# Antibody Fv design against archaeal ribosomal protein eL14

Target, the large ribosomal subunit protein eL14: MVMEVGRVCIKIAGHEAGRRCVIVEQLDNNFVVVSGVGVKRRRCNIAHLEPTDKKIDIQRGASDEEVRRALEAAGLS

Starting Fv: VH: EVQLVQSGAEVKKPGASVKVSCEASGYTFLGYFMNWVRQATGQGPEWMGWMFLKRGTTGYAQKFQGRVTLTGDTSISTAYMELSSLRSEDTAVYYCARQEDDLSILNSLPFALWGRGTLVTVSS VL: DIVMTQSPSILSASVGDRVTITCRASQTIDDYLAWYQQKPAEAPKLLIYKASTLHSGVPSRFSGSGSGTEFTLTISSLQPDDFGIYYCQQDYNSRFNFGQGTKVEIK

Co-folded model of the target and the binder:
């Protein structure tokens, strides 16, 4: 799976572990910005993410509301 | 059918350690969080920790931090919970539990599948 | 940790009664709440998740409602198989705190 904008991931570390999120921005080889329903928008080490085979159609830097709506429309929330 | 098969009852003395196993059958072991929950007689369940089995990441309840260790052996689809420095108040049934695959996608994390439990008795 | 407080602690009821169990969270948990049923010597069994969604195979006489800090589990017509202990649980964060339980017993 490619760690790209729109990739649905599972958090595998921290207090949000188990929750789904989506990559909204790729920062460098090790860090992305994620957002999701019940997942605070923040910089995240890709080592703390497990990518899924699901990708949603969003623009780089999509707002939290756009992410929530896209996840709901795809049946992923 | 997916099942979680736990090791048998244990009797331990204070100060000892116990290691409970939980073998998964009928599904892919690696893509799941395995949770451990204990329940003393007459008490509500008490979550102890999770492990994401594929990558070996863990999270522990503050109460058990430093005493509980979660591990896994993916070659035999088995998760382990080890609790050290046992006290009489650690007497409880210990469960492994996990979410269903489809429920994890719904951004909801209920424990849909449980082992039958392992009684650990700590007595002098 | 999020403190989950159930009421009542014990509920005595007859077959056919409508029963309601309340669960309160010490902070908002949105709708991230599950209900479990536990019979003697058995593991808890998932009944409801996301506050109001019935888990597969759960009879329709069970229903859940609420959001934020206050939640209810309702059994519309109590059956013999429904006696046992009920627990709520938050899954708003990965601490998975449970309530202390509500025992539903024969009147």
């Amino acid at each position: 799976m490619v760690m790209e904008v729109g990739r649905v991931c599972i958090k595998i570390a921290g207090h949000e572990a188990g929750r789904r999120c989506v990559i909204v921005e790729q920062l460098d080889n090790n860090f992305v910005v994620v957002s999701g329903v019940g997942v605070k928008r923040r910089r995240c080490n890709i080592a703390h993410l497990e990518p899924t085979d699901k990708k949603i159609d969003i623009q780089r830097g999509a707002s939290d509301e756009e992410v929530r709506r896209a996840l709901e429309a795809a049946g992923l929330s | 059918e997916v099942q979680l098969v736990q090791s048998g009852a244990e009797v331990k003395k204070p100060g000892a350690s116990v290691k409970v196993s939980c073998e998964a059958s009928g599904y892919t072991f690696l893509g799941y969080f395995m949770n451990w929950v204990r329940q003393a007689t007459g008490q509500g369940p008490e979550w102890m920790g999770w492990m994401f089995l594929k990558r070996g990441t863990t999270g522990y309840a503050q109460k058990f931090q430093g005493r509980v260790t979660l591990t896994g052996d993916t070659s035999i689809s088995t998760a382990y919970m080890e609790l050290s420095s046992l006290r009489s108040e650690d007497t409880a049934v210990y469960y492994c539990a996990r979410q269903e695959d489809d429920l994890s996608i719904l951004n909801s994390l209920p424990f849909a599948l449980w082992g039958r439990g392992t009684l650990v008795t700590v007595s002098s | 940790d999020i403190v989950m407080t159930q009421s009542p602690s014990i509920l005595s009821a007859s077959v056919g009664d409508r029963v309601t169990i309340t669960c309160r969270a010490s902070q908002t948990i949105d709708d991230y709440l599950a209900w479990y049923q536990q019979k003697p010597a058995e593991a808890p069994k998932l009944l409801i998740y996301k506050a109001s969604t019935l888990h597969s195979g759960v009879p329709s006489r069970f229903s859940g409602s609420g959001s934020g800090t206050e939640f209810t589990l309702t059994i519309s017509s109590l059956q013999p198989d429904d006696f046992g202990i009920y627990y709520c649980q938050q899954d708003y964060n990965s601490r998975f705190n449970f309530g202390q339980g509500t025992k539903v017993e024969i009147k």

The site centers on target Ile10 to Arg20, two strands and their connecting loop, with Val37, Ala47 to Glu50 and the C-terminus nearby. In the starting design, heavy-chain CDR-H1 and CDR-H2 surround target Ile12 and reach Glu50, CDR-H3 lies against target Gly18 to Arg20, and the light chain meets target His15 and Arg19. Numbering is sequential along each chain, not by an antibody convention.

All structures and outcomes here are computed predictions, and none is confirmed by experiment.

## Candidate 1

The substitutions are heavy-chain Leu103 to Ile and Leu106 to Gly, with light-chain Tyr32 to Phe and Arg95 to Ile. Predicted affinity is higher than for the starting design, and this becomes the current lead.

Light-chain Ile95 rests against target His15, which the arginine only grazes, and Phe32 keeps the contact with target Arg19 without a hydroxyl. Heavy-chain positions 103 and 106 contribute little direct contact before or after. Closer packing on the histidine may help, but no substitution is tested alone.

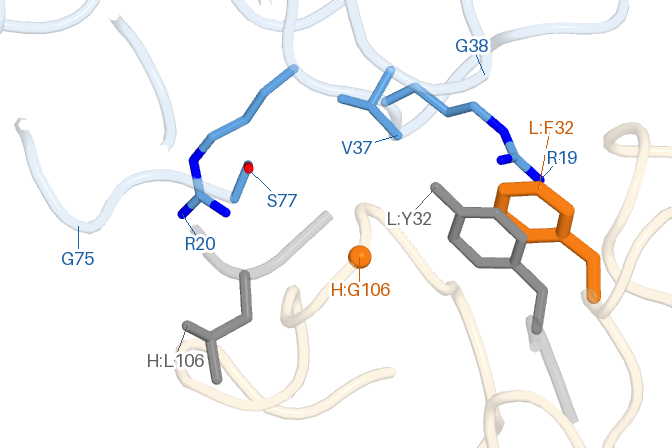
Light-chain Tyr32 to Phe and heavy-chain Leu106 to Gly near target Arg19, Arg20, Val37 and Ser77, with old side chains gray, new ones orange and target residues blue. Here and below, any dashes link polar atoms that lie close in one sampled model; a bond that most other predictions lack is treated as absent in the text.

## Candidate 2

In CDR-H3, heavy-chain Asn107 goes to Asp and Leu109 to Pro. Computed binding goes down sharply, and the lead is unchanged.

No reliable pose emerges, so only the old contacts offer clues. Heavy-chain Asn107 hydrogen-bonds to the backbone of target Arg20 and Val37, while Leu109 covers target Gly18 and Arg19. Aspartate lacks the amide's hydrogen-bond donor and proline constrains the loop, so either could be responsible.

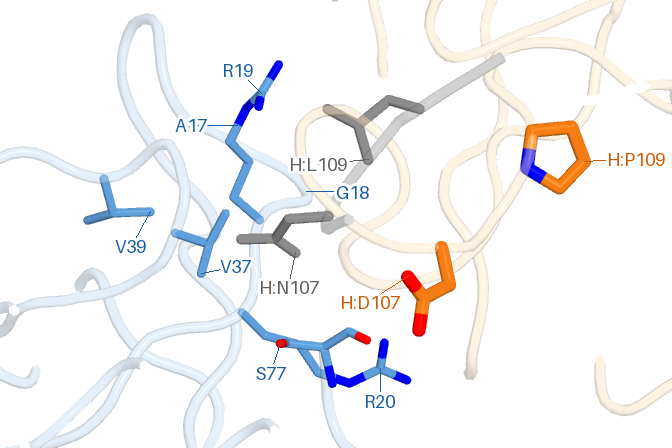
Heavy-chain Asn107 to Asp and Leu109 to Pro, overlaid on the lead's pose beside target Gly18, Arg19, Arg20 and Val37.

## Candidate 3

This candidate combines heavy-chain Leu30 to Thr, Thr57 to Lys and Leu109 to Asn with light-chain Tyr92 to Leu. It underperforms the current lead in silico and is set aside.

Heavy-chain Lys57 loses threonine's hydrogen bond to the target Ile12 backbone, and nearby Arg55 loses its bonds to target Ala47 and Leu49. Heavy-chain Asn109 bonds to target Gly18 but no longer packs against Arg19. Heavy-chain position 30 stays out of contact, and light-chain Leu92 keeps its backbone bond to target Arg19. The new polar contacts apparently do not repay the losses.

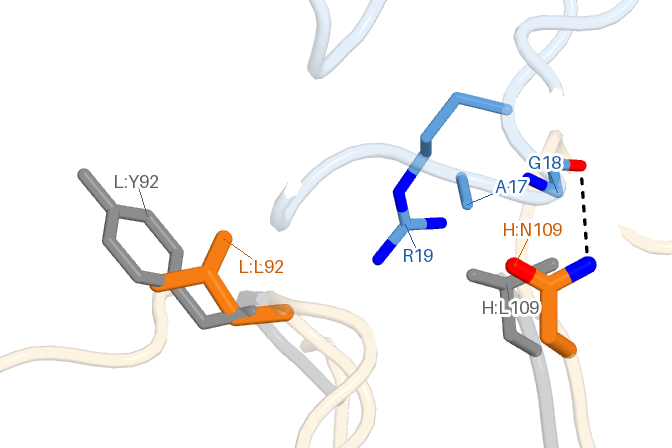
Heavy-chain Leu109 to Asn and light-chain Tyr92 to Leu beside target Ala17, Gly18 and Arg19.

## Candidate 4

Heavy-chain Asn107 to Ser accompanies light-chain Asp91 to Ser, Tyr92 to Ala and Ser94 to Glu. Predicted binding is much weaker, so the lead stands.

The complex cannot be placed with confidence. In the lead, light-chain positions 91 and 92 bond to target Arg19 through their backbone, whereas light-chain Ser94 uses its hydroxyl to reach the backbone of target His15 and Ala17. Glutamate may be too large there, and serine may be too short to replace heavy-chain Asn107.

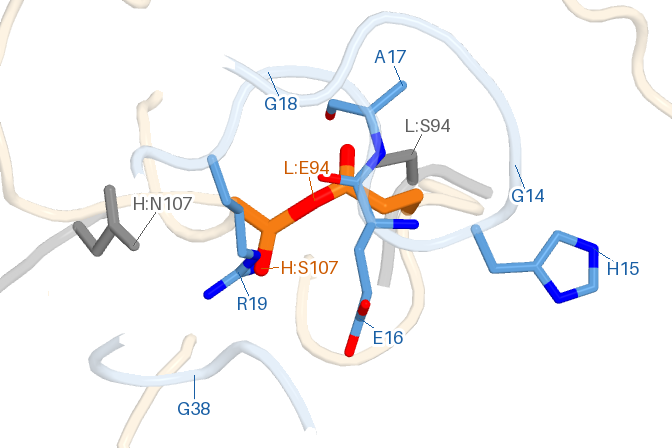
Light-chain Ser94 to Glu and heavy-chain Asn107 to Ser, overlaid on the lead's pose near target His15, Ala17 and Arg19.

## Candidate 5

Heavy-chain Ser104 becomes Asp, and light-chain Ser94 becomes Lys. The pair is predicted to diminish binding greatly and is not kept.

The pose is again uncertain. Heavy-chain Ser104 only brushes target Arg20 in the lead, which makes the closely bonded light-chain Ser94 the likelier source. Long side chains of both charges have now accompanied large losses there, suggesting a need for small size.

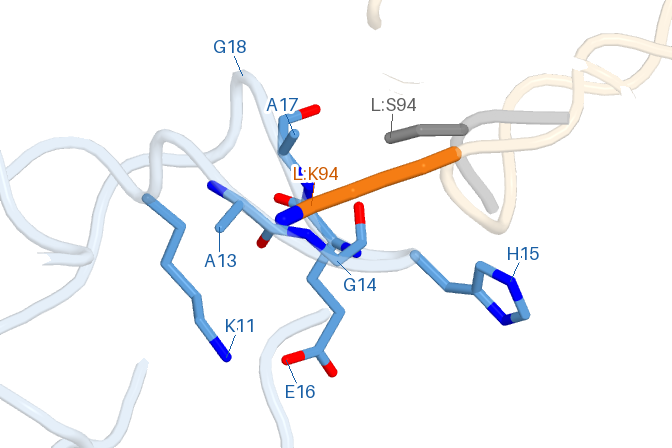
Light-chain Ser94 to Lys, overlaid on the lead's pose beside target Gly14, His15 and Ala17.

## Candidate 6

The heavy chain takes Thr57 to Ser and Leu109 to Tyr. Predicted affinity is far lower, leaving the lead in place.

Without a dependable pose, the cause is conjecture. Serine keeps the hydroxyl that bonds to target Ile12 but drops a methyl available for packing. Tyrosine puts a bulky ring where leucine fits against target Gly18 and Arg19.

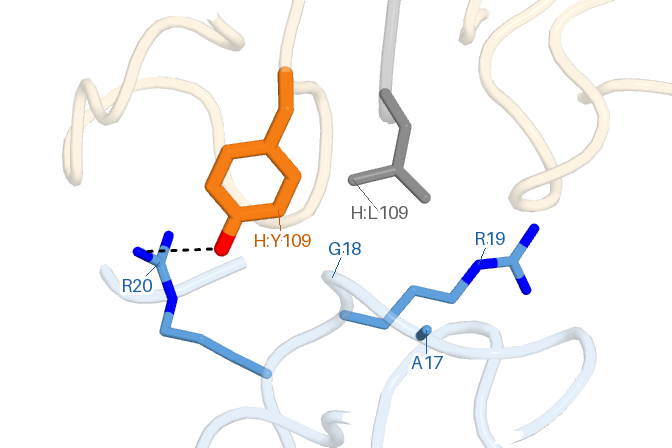
Heavy-chain Leu109 to Tyr beside target Ala17, Gly18, Arg19 and Arg20.

## Candidate 7

Heavy-chain Arg55 to Asn and Ser104 to Tyr join light-chain Tyr92 to Asp and Asn93 to Leu. Computed binding goes down steeply, and none is retained.

No trustworthy pose results. In the lead, heavy-chain Arg55 lies against target Ile12, bonds to the backbone of Ala47 and Leu49, and forms a salt bridge with Glu50. Asparagine has neither that reach nor that charge, although the other substitutions may share the responsibility.

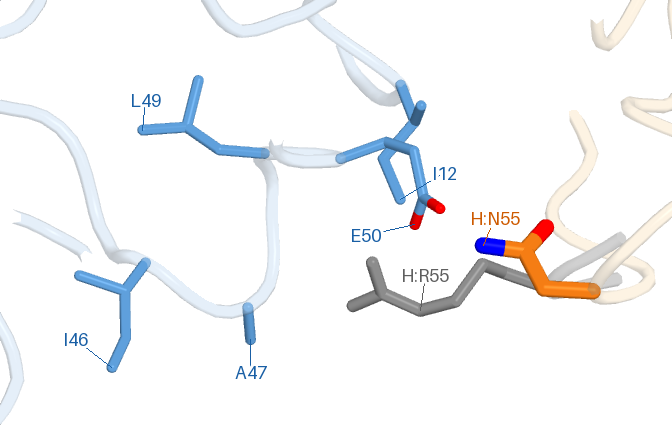
Heavy-chain Arg55 to Asn, overlaid on the lead's pose near target Ile12, Ala47, Leu49 and Glu50.

## Candidate 8

Here heavy-chain Ile105 goes to Leu and Leu109 to Met, and light-chain Asn93 goes to Thr. The candidate underperforms by a wide margin in silico, and the lead holds.

These conservative substitutions leave no well-defined pose. Of the original residues, only heavy-chain Leu109 packs firmly on the target in the lead. Its branched shape may matter as well as its hydrophobicity.

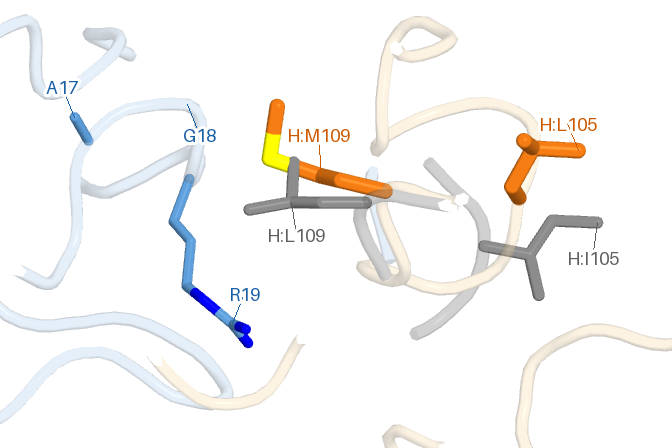
Heavy-chain Leu109 to Met and Ile105 to Leu, overlaid on the lead's pose near target Ala17, Gly18 and Arg19.

## Candidate 9

Heavy-chain Asp102 becomes Ser, and light-chain Tyr92 becomes Lys. Predicted binding is stronger, making this the current lead.

Heavy-chain Ser102 comes just within reach of target Arg20, where the aspartate has no stable contact. Light-chain Lys92 retains the bond to target Arg19, which uses the antibody backbone and needs no particular side chain. These small contact differences do not explain the gain.

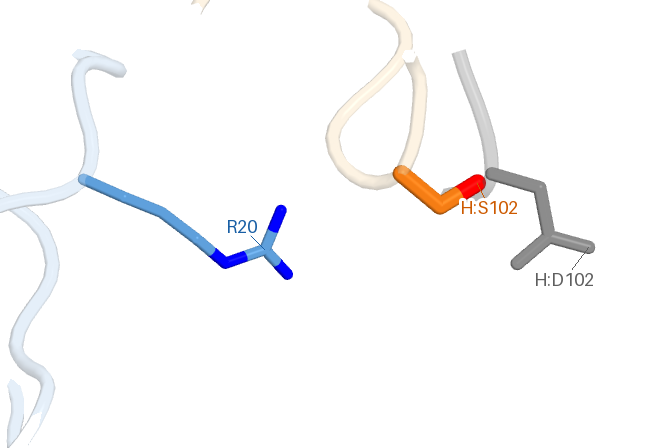
Heavy-chain Asp102 to Ser beside target Arg20.

## Candidate 10

The substitutions are heavy-chain Trp50 to Phe and Ile105 to Gly. Predicted affinity is lower, and the lead is unchanged.

Tryptophan spans target Ile12, Ala13 and Ala17, while the smaller phenylalanine reaches only Ala17. Heavy-chain Thr57 picks up contact with target Ala13 but loses its bond to Ile12. Heavy-chain Gly105 adds a backbone bond to target Ser77, which seemingly cannot offset the reduced coverage.

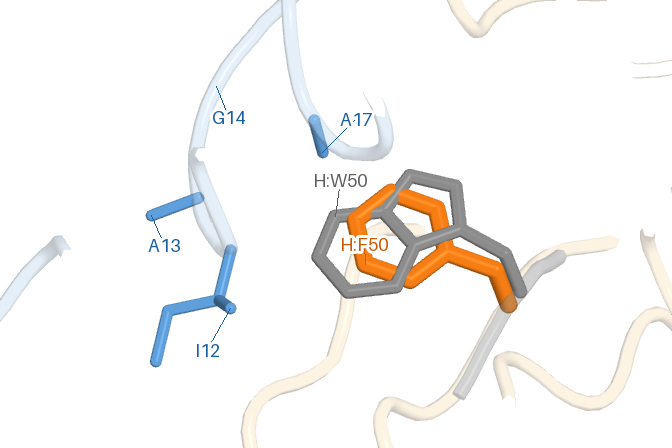
Heavy-chain Trp50 to Phe beside target Ile12, Ala13 and Ala17.

## Candidate 11

Heavy-chain Ile105 to Val and Pro110 to Ala come with light-chain Asn93 to Thr. The set is predicted to boost binding and becomes the current lead.

Neither heavy-chain position holds a steady contact before or after. Light-chain Thr93 skims target His15 and no longer Arg19, while Ser94 gains packing against target Ala17. Subtle loop adjustment is plausible, but the contacts say little. Light-chain Thr93 also appears in candidate 8, so it is unlikely to explain that loss alone.

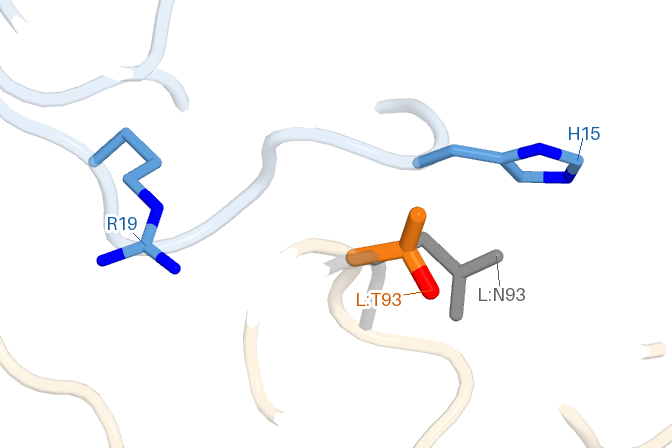
Light-chain Asn93 to Thr near target His15 and Arg19.

## Candidate 12

Heavy-chain Thr57 goes to Lys and Leu109 to Gln. Computed binding goes down, so the lead stays.

Heavy-chain Gln109 keeps leucine's packing partners and bonds to the target Arg19 backbone, and Ser102 gains bonds to target Gly18 and Arg20. However, heavy-chain Lys57 again lacks the bond to target Ile12, heavy-chain Asn107 loses its bond to target Arg20, and light-chain Ser94 loses its bond to target Ala17. The new bonds seem a poor exchange for the old.

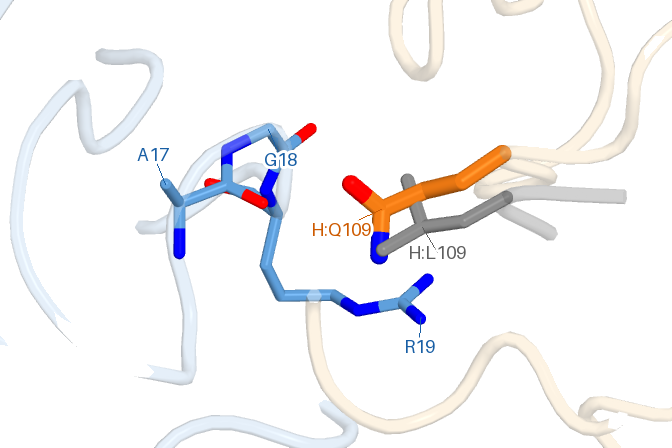
Heavy-chain Leu109 to Gln beside target Ala17, Gly18 and Arg19.

## Candidate 13

This candidate pairs heavy-chain Gln99 to Lys with Leu109 to Gln. It underperforms in silico and is dropped.

Heavy-chain Lys99 gains only a glancing contact with target Gly18. Heavy-chain Gln109 now bonds to target Ala17 and gives up packing on Arg19, and Asn107 loses its backbone bond to that arginine. A loss even with heavy-chain Thr57 intact strengthens the case for leucine at 109.

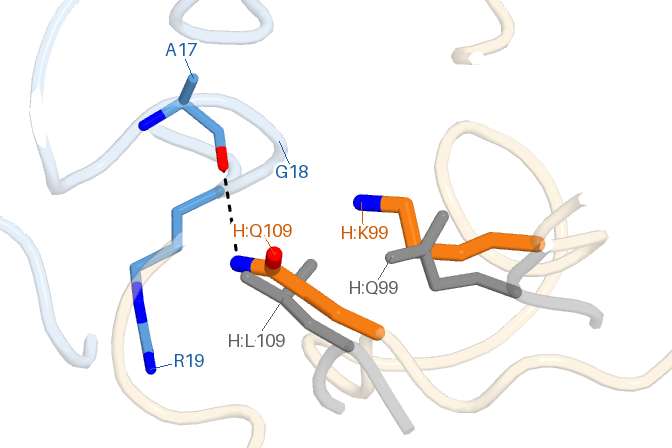
Heavy-chain Leu109 to Gln and Gln99 to Lys near target Ala17, Gly18 and Arg19.

## Candidate 14

Heavy-chain Arg55 to Asn and Ile103 to Val accompany light-chain Phe32 to Leu and Thr93 to Ile. Predicted binding is weaker, and the lead remains.

Heavy-chain Asn55 loses the salt bridge to target Glu50 and the bonds to Ala47 and Leu49. Heavy-chain Thr57 also lets go of target Ile12, suggesting that the arginine steadies CDR-H2. Heavy-chain Val103 stays out of contact, and Asn107 loses its bond to target Arg20. Light-chain Leu32 misses target Gly38, which phenylalanine reaches, though Ile93 gains packing on target His15.

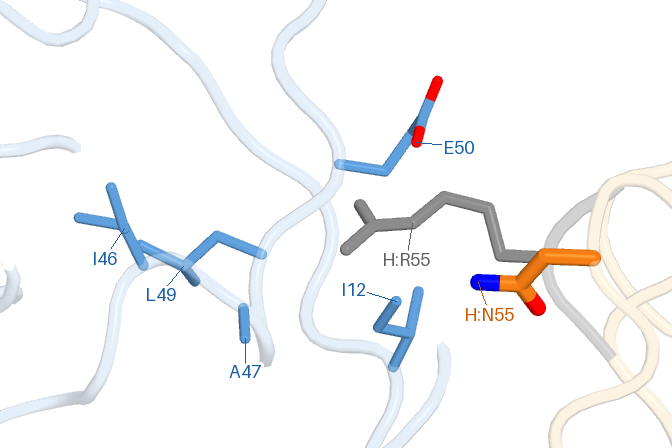
Heavy-chain Arg55 to Asn near target Ile12, Ala47, Leu49 and Glu50.

## Candidate 15

The heavy chain takes Lys54 to Arg, Thr57 to Ile, Ile103 to Arg and Leu109 to Thr. Predicted affinity is much lower, and the lead is unchanged.

Heavy-chain Arg54 keeps the salt bridge to target Glu50 but not the packing, Ile57 has no hydroxyl for the target Ile12 backbone, and Phe33 loses target Ile10. Heavy-chain Arg103 newly meets target Ile10 and Thr52, and Thr109 adds a bond to target Arg19. The contacts do not fully explain so large a drop.

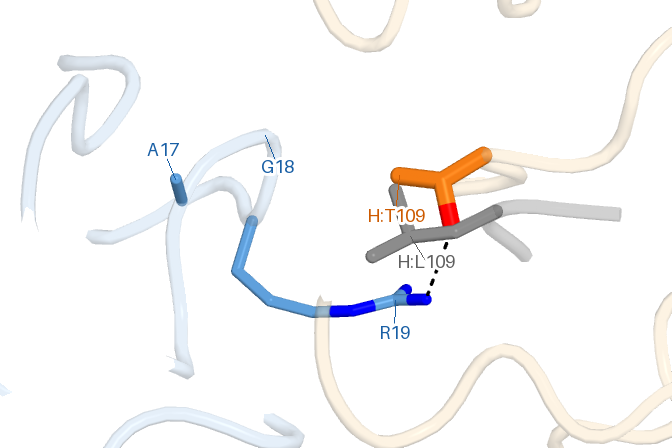
Heavy-chain Leu109 to Thr beside target Ala17, Gly18 and Arg19.

## Candidate 16

Heavy-chain Ile103 to Leu and Ser104 to Arg join light-chain Phe32 to Tyr and Asp91 to Pro. They are predicted to diminish binding and are not carried forward.

Heavy-chain Leu103 gains contact with target Arg20, Thr52 and Lys54, while Arg104 loses serine's light contacts with target Arg20 and the C-terminus. Light-chain Pro91 keeps its backbone bond to target Arg19, but Tyr32 only grazes that arginine and Ile95 leaves target His15. Looser light-chain packing may outweigh the new CDR-H3 contacts.

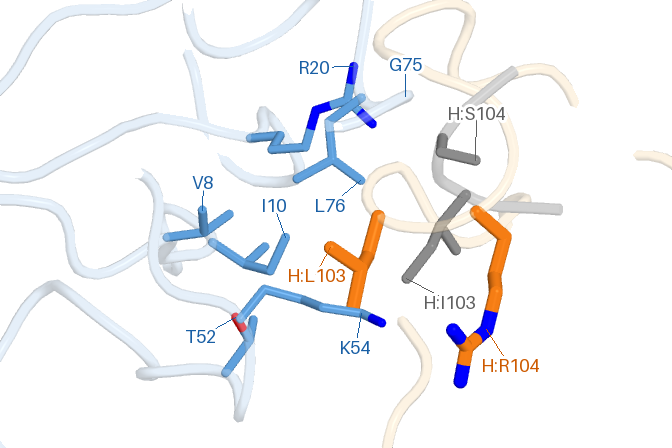
Heavy-chain Ile103 to Leu and Ser104 to Arg near target Arg20, Thr52, Lys54 and Leu76.

## The resulting design

Candidate 11 is the best overall: VH: EVQLVQSGAEVKKPGASVKVSCEASGYTFLGYFMNWVRQATGQGPEWMGWMFLKRGTTGYAQKFQGRVTLTGDTSISTAYMELSSLRSEDTAVYYCARQEDSISVGNSLAFALWGRGTLVTVSS VL: DIVMTQSPSILSASVGDRVTITCRASQTIDDFLAWYQQKPAEAPKLLIYKASTLHSGVPSRFSGSGSGTEFTLTISSLQPDDFGIYYCQQDKTSIFNFGQGTKVEIK

It carries heavy-chain Ser102, Ile103, Val105, Gly106 and Ala110, and light-chain Phe32, Lys92, Thr93 and Ile95. Its interface is modelled with confidence, and predicted binding is much stronger than at the start.

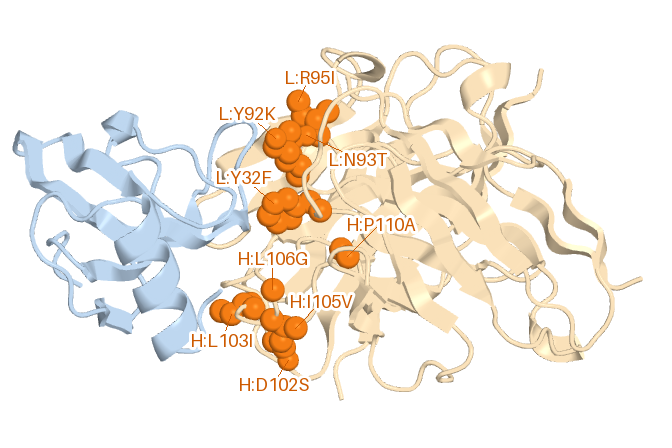
The whole final complex, with the target pale blue, the binder pale orange and side chains that differ from the start as orange spheres.

## What this target wants from a binder

The predictions favor aromatic cover for target Ile12 and its neighbors, from heavy-chain Phe33, Trp50 and Phe52, and long, positive side chains at heavy-chain 54 and 55 for target Glu50. Exposed target backbone suits compact hydrogen-bond donors: heavy-chain Thr57 and Asn107, and light-chain Ser94. Target Gly18, Arg19 and His15 suit nonpolar packing, from heavy-chain Leu109 and light-chain Phe32 and Ile95.

Substitutions always come in groups, so these preferences are inferences. Still, every candidate replacing heavy-chain Leu109 has weaker predicted binding, even when the replacement adds a hydrogen bond. The predictions likewise argue against shrinking heavy-chain Trp50 or Arg55, replacing heavy-chain Thr57 or Asn107, or putting a long, charged residue at light-chain 94. They favor keeping these anchors and varying the loosely engaged CDR-H3 and CDR-L3 positions around them.